Designing a minibinder for an archaeal ArnR1-like winged helix-turn-helix protein

How does a small protein hold a surface where aromatic rings, charged side chains and bare backbone lie side by side? The rings offer something to pack against, but any polar group covered along with them gives up water and needs a new partner. We meet this problem on an ArnR1-like winged helix-turn-helix domain-containing protein from Archaea.

Here is the target: MSLEFLTRSDVREILFELMWGDRFVRDLKTKTSSDDEFIEIKKRLLEDELVYDLRGDNNSPYLSLTDKGVAIVNRLYEVERILEGEDIDAD

And here is our starting binder, 66 residues long: MTLEEFFEMLIEHFKGSPGFDRAARAFLRRAFDAFVAQGLSRRAIEPELPAAYREYQKEERRRRAQ

Backbone model:
Amino acid sequence: MSLEFLTRSDVREILFELMWGDRFVRDLKTKTSSDDEFIEIKKRLLEDELVYDLRGDNNSPYLSLTDKGVAIVNRLYEVERILEGEDIDAD
Amino acid sequence: MTLEEFFEMLIEHFKGSPGFDRAARAFLRRAFDAFVAQGLSRRAIEPELPAAYREYQKEERRRRAQ
Repeated sequence: MSLEFLTRSDVREILFELMWGDRFVRDLKTKTSSDDEFIEIKKRLLEDELVYDLRGDNNSPYLSLTDKGVAIVNRLYEVERILEGEDIDAD
Repeated sequence: MTLEEFFEMLIEHFKGSPGFDRAARAFLRRAFDAFVAQGLSRRAIEPELPAAYREYQKEERRRRAQ
């Protein structure tokens, strides 16, 4: 997986949603501009083993982060906090 | 912002998760209160609460599979 992929806003929004808990696929699709784009993102996330593709009640698909996915998301979240002006500036 | 307002802000993030219910909310309240009692700052609580919830979800899936 390239670092460029992780810098895409739609990818970051999907990963940050998953940071807070498992998410139904139907809810994650709203983060992308089209279903085709979501399918491509999900495929890449699965190929790099960042998510599990699971089924809930009524055969509703949802995604859950793997341990690798959690490690990546936590680092991305910290970077976002720093970029948003979290106080780590040297005094 | 008050601690209660901070908790409610965080809870909004979990409401979209499969199976979120009153028990899940109660778990998150207990975890939040424990982190506060441990002296964690709000900045430190932000990543700890979702980590605790992920373990809670894993436990719930394990229990339902039995």

All the structures and binding effects come from computation, not from measurement.

At the start, the binder's first helix lies against target W20, the following loop meets target D22, F24 and Y62, and the third helix stretches across the site. Each mutant is made from the running best and compared with it.

We begin with P50R, and between this mutant and the starting design, the better binder is predicted to be the mutant, by far. The proline, in the third helix, rests on target W20, while arginine lies against both M19 and W20. Elsewhere, binder R43 trades a hydrogen bond with target R81 for a salt bridge with E78, and binder S17 and R54 gain hydrogen bonds. Longer reach may help, as may ridding a helix of proline. We carry P50R forward.

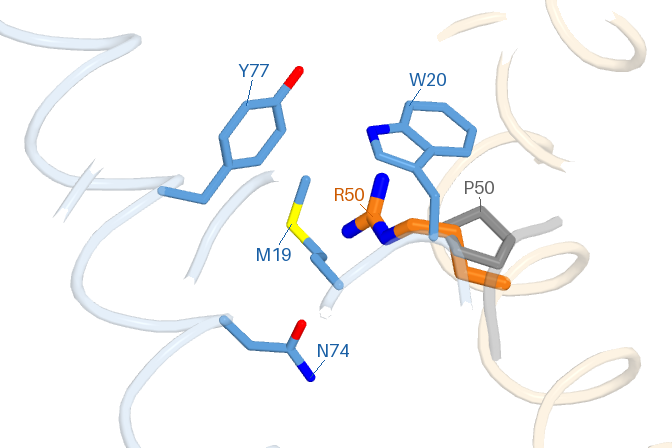
P50R is shown with the old side chain in gray, the new one in orange, and target M19, W20, N74 and Y77 in blue. These views use one predicted model apiece and draw its polar contacts as dashes; the discussion ignores those that don't recur across predictions.

Carrying L10F+R61M, the modelled complex appears far less stable than the running best. In the first helix, phenylalanine meets target W20 just as leucine does. In the third, methionine gives up the salt bridge to target D22 and the packing against target L54, and only grazes Y62. The lost charge pair is a plausible cause, though we cannot separate the two replacements.

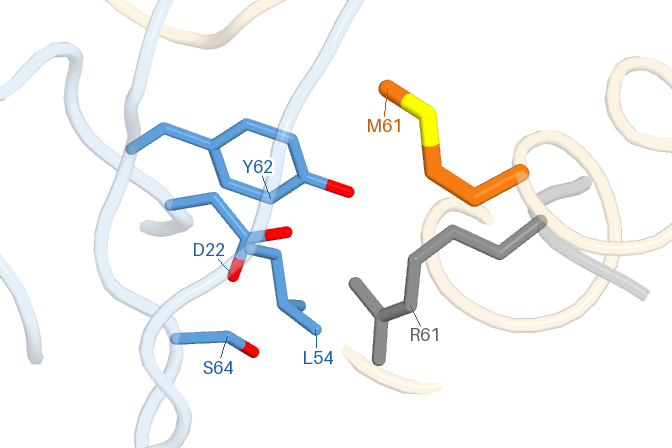
R61M is shown with target D22, L54, Y62 and S64.

If the binder is given R50W, it is expected to bind much worse. Tryptophan still touches target M19 and W20 and adds Y77, but binder R43, E46 and R54 each lose an interaction. Perhaps the rigid ring displaces its neighbours where a flexible arginine fits among them.

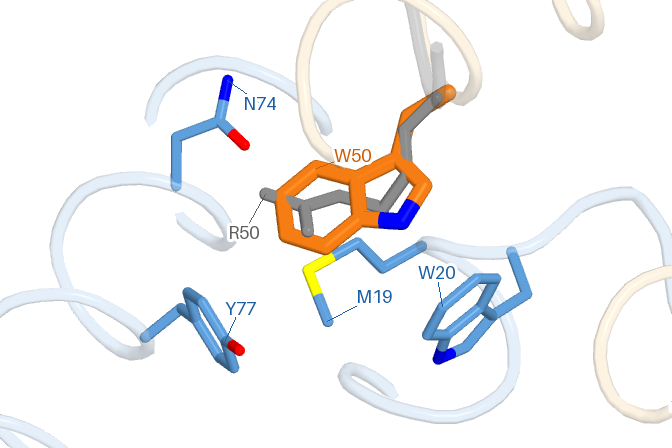
R50W is shown with target M19, W20, N74 and Y77.

According to the prediction, A44I leaves the binder about as good at holding the target. This third-helix alanine only brushes target D91, and isoleucine finds no lasting partner. Binder R43 loses salt bridges and R54 a hydrogen bond, at no evident cost. We keep the alanine.

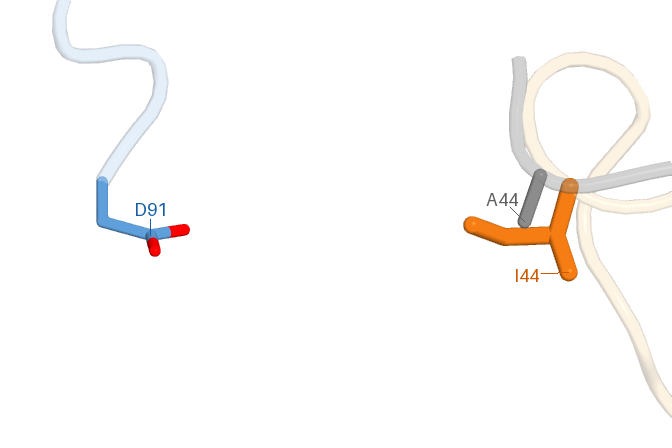
A44I is shown with target D91.

Next we model R54H, and it appears to enhance binding. This third-helix arginine hydrogen-bonds to the backbone of target L65 and T66, pairs with D67 and leans on V70. Histidine sits against both L65 and V70 and hydrogen-bonds to D67. A compact polar ring may suit this partly greasy spot better than a long charged chain. R54H joins the running best.

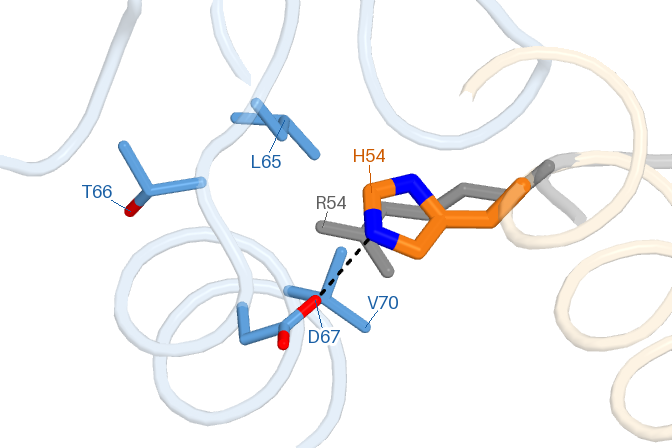
R54H is shown with target L65, T66, D67 and V70.

For H54E, the prediction flags a possible large loss of affinity. Glutamate keeps contact with target V70 but drops L65, and where histidine offers target D67 a hydrogen bond, it presents another negative charge. Repulsion would explain why it fares poorly where both arginine and histidine can partner that aspartate.

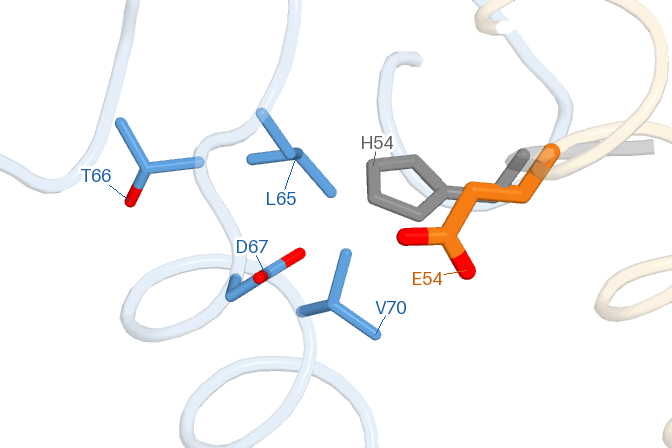
H54E is shown with target L65, T66, D67 and V70.

Of the running best and the E46D mutant, the better predicted binder is the running best, by a wide margin. This third-helix glutamate lies against target W20 and hydrogen-bonds to Y77. With aspartate, the binder cannot be placed reliably, so we have no new contacts to read. The charge is unchanged and the chain one carbon shorter, which suggests that reach matters.

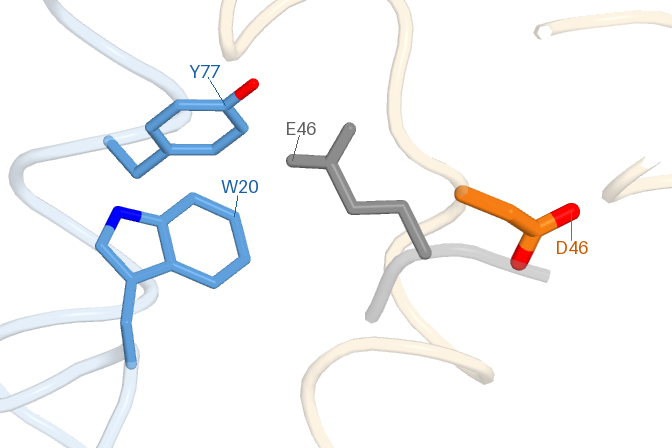
E46D is shown with target W20 and Y77.

With H13R+F14K in the first helix, the computed complex looks less stable than the running best. Arginine preserves the histidine's packing against target W20 and its backbone hydrogen bond to R23. Lysine, however, scarcely reaches W20, which phenylalanine lies against, and binder S17 loses its hydrogen bonds to target D22 and R23. We may suspect the missing phenyl ring, but neither replacement is tested alone.

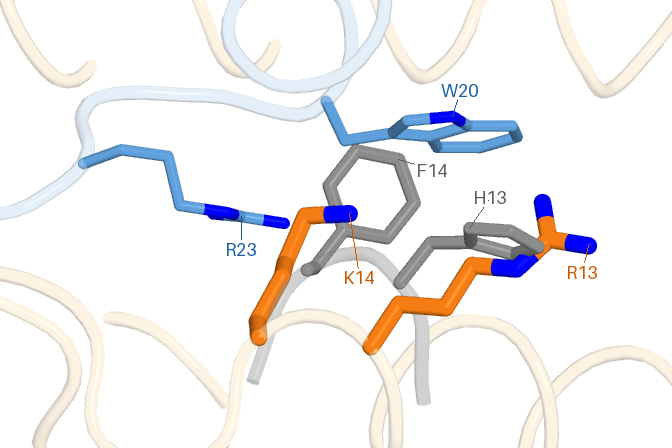
H13R+F14K is shown with target W20 and R23.

Give the binder L10F+E55A, and we expect it to bind worse. Phenylalanine again keeps the contact with target W20, while alanine removes a third-helix negative charge near target D67 and makes no steady contact itself. That sounds helpful, so the contacts do not explain the result. L10F now appears in two poorer mutants, although always in company.

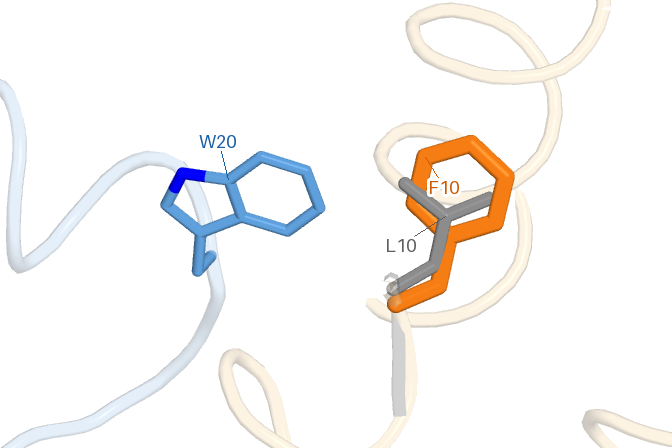
L10F is shown with target W20.

The prediction says that Y53R makes the binder much worse at holding the target. This third-helix tyrosine lies over target G21. Arginine also touches G21, and even adds packing against W20 and a hydrogen bond to its backbone. Glycine leaves the backbone exposed, and a flat ring may simply cover it better. More contacts need not mean a better design.

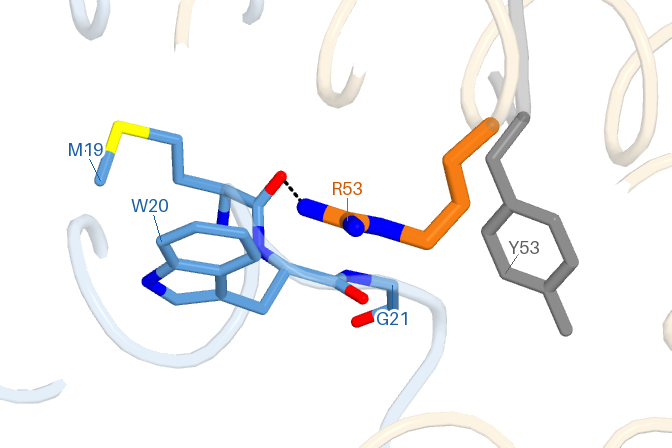
Y53R is shown with target M19, W20 and G21.

When we model A44M, binding appears essentially unaffected. The alanine's faint touch on target D91 goes, methionine settles on nothing, and binder R43 loses a hydrogen bond to the backbone of target D87. Together with the isoleucine result, this suggests a position on the fringe of the interface. Alanine stays.

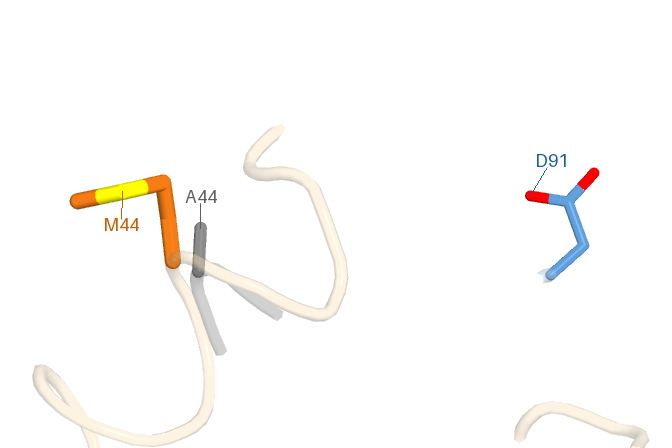
A44M is shown with target D91.

The computed flag on Q57N is a possible loss of affinity. From the third helix, glutamine packs against target D22 and hydrogen-bonds to both its backbone and its side chain. Asparagine holds no steady contact, and binder S17 loses its bond to target R23. The same amide on a shorter stalk probably falls short.

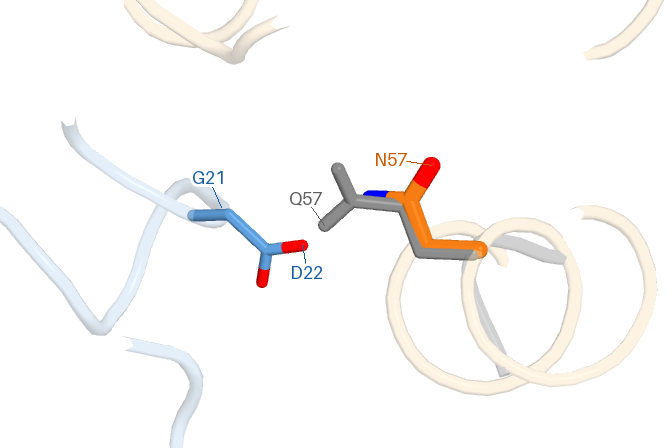
Q57N is shown with target G21 and D22.

Between the running best and P18V+Q57E, the better binder is predicted to be the mutant. In the loop, valine keeps the proline's packing against target D22, R23, F24 and Y62, and adds a backbone-to-backbone hydrogen bond with D22. Unlike proline, it has a backbone NH to offer. Glutamate retains the glutamine's reach and its bond to the D22 backbone and adds contact with target G21, though it brings like charge near D22. Binder S17 trades its hydrogen bonds for packing against G21. We cannot divide the credit, and both replacements go forward.

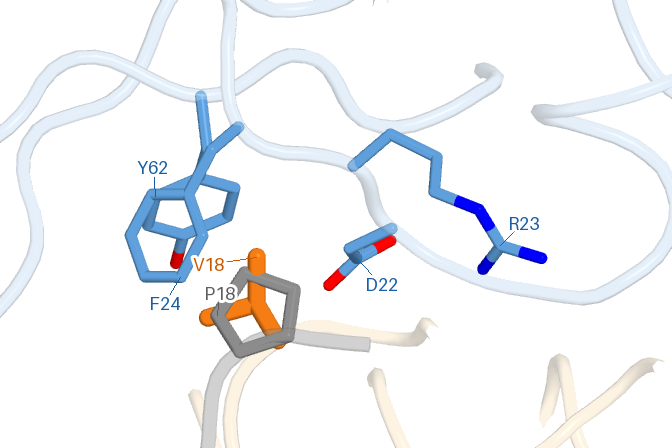
P18V is shown with target D22, R23, F24 and Y62.

Carrying H13F+E46K, the modelled complex appears far less stable than the running best. Both original residues lie against target W20, with the histidine also bonding through backbone to target R23 and the glutamate to Y77. No trustworthy arrangement emerges for the mutant. Given E46D, the charge reversal is a reasonable suspect, but H13F may contribute.

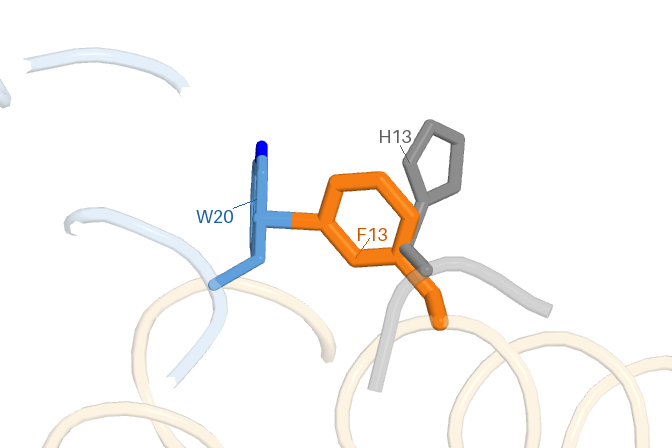
H13F is shown with target W20.

If the binder is given V18D, it is predicted to bind far worse. The valine's packing and its backbone bond with target D22 disappear, and aspartate only skims target F24 and R26. Binder S17 leaves target G21 for a hydrogen bond with D27. A patch that accepts proline and valine seems to reject a carboxylate, plausibly because it is aromatic and already has an acid beside it.

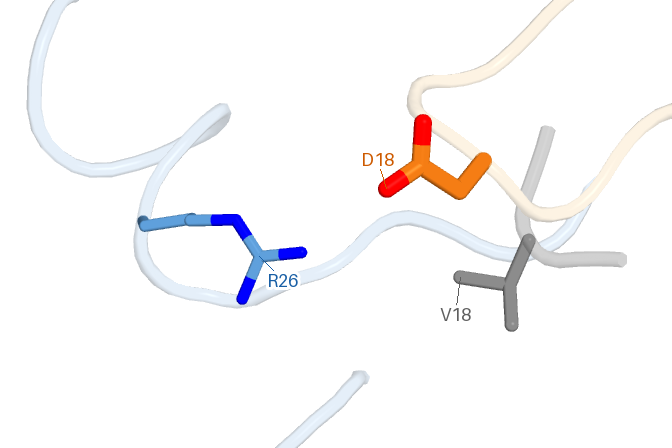
V18D is shown with target R26, the old binder laid onto the new pose.

According to the prediction, F14W+R61I makes the binder worse at holding the target. Tryptophan keeps the packing against target W20 and adds a hydrogen bond to its backbone. Isoleucine still touches target L54 but loses the salt bridge to D22 and the hydrogen bond to S64. Binder Y53 also leaves target G21, while binder R50 gains contact with target Y77. Losing the arginine again accompanies a setback, though the bulkier tryptophan could share the blame.

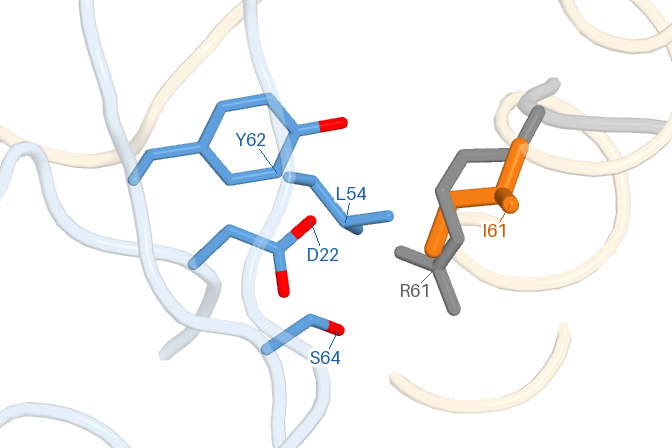
R61I is shown with target D22, L54, Y62 and S64.

Our best design overall therefore carries P18V+P50R+R54H+Q57E. It is predicted to bind far better than the start, and its interface is modelled with confidence.

Here is its sequence: MTLEEFFEMLIEHFKGSVGFDRAARAFLRRAFDAFVAQGLSRRAIEPELRAAYHEYEKEERRRRAQ

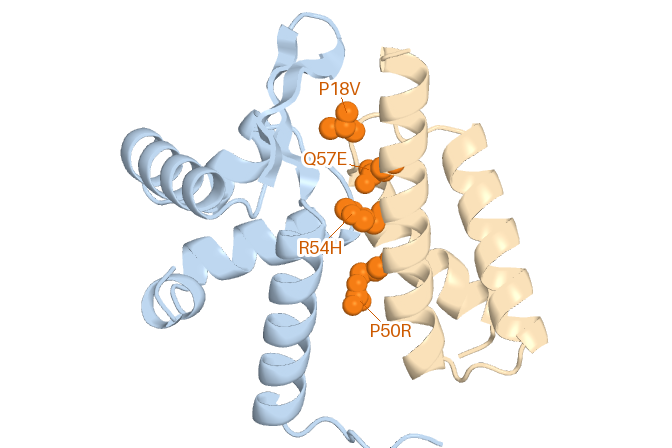
The whole final complex is shown with the target in pale blue, the binder in pale orange, and the side chains that differ from the start as orange spheres.

So what does this target want? The predictions favor surrounding target W20 with binder L10, H13 and F14 from the first helix and E46 and R50 from the third. Binder position 46 does best with an acid long enough to reach target Y77, and position 50 with a flexible arginine, which in the final model also hydrogen-bonds to target N74. Further along, they favor an aromatic ring at binder 53 over target G21, and a compact hydrogen-bonding ring at binder 54 beside target D67. Around target D22, they favor a small nonpolar residue at binder 18, a side chain of glutamine or glutamate length at 57 and, on the evidence of paired replacements only, arginine at 61.

What the predictions discourage in the binder is an acid at 18 or 54, a shortened side chain at 46 or 57, proline or tryptophan at 50, and arginine at 53. Extra hydrophobic bulk at 44 brings no predicted benefit.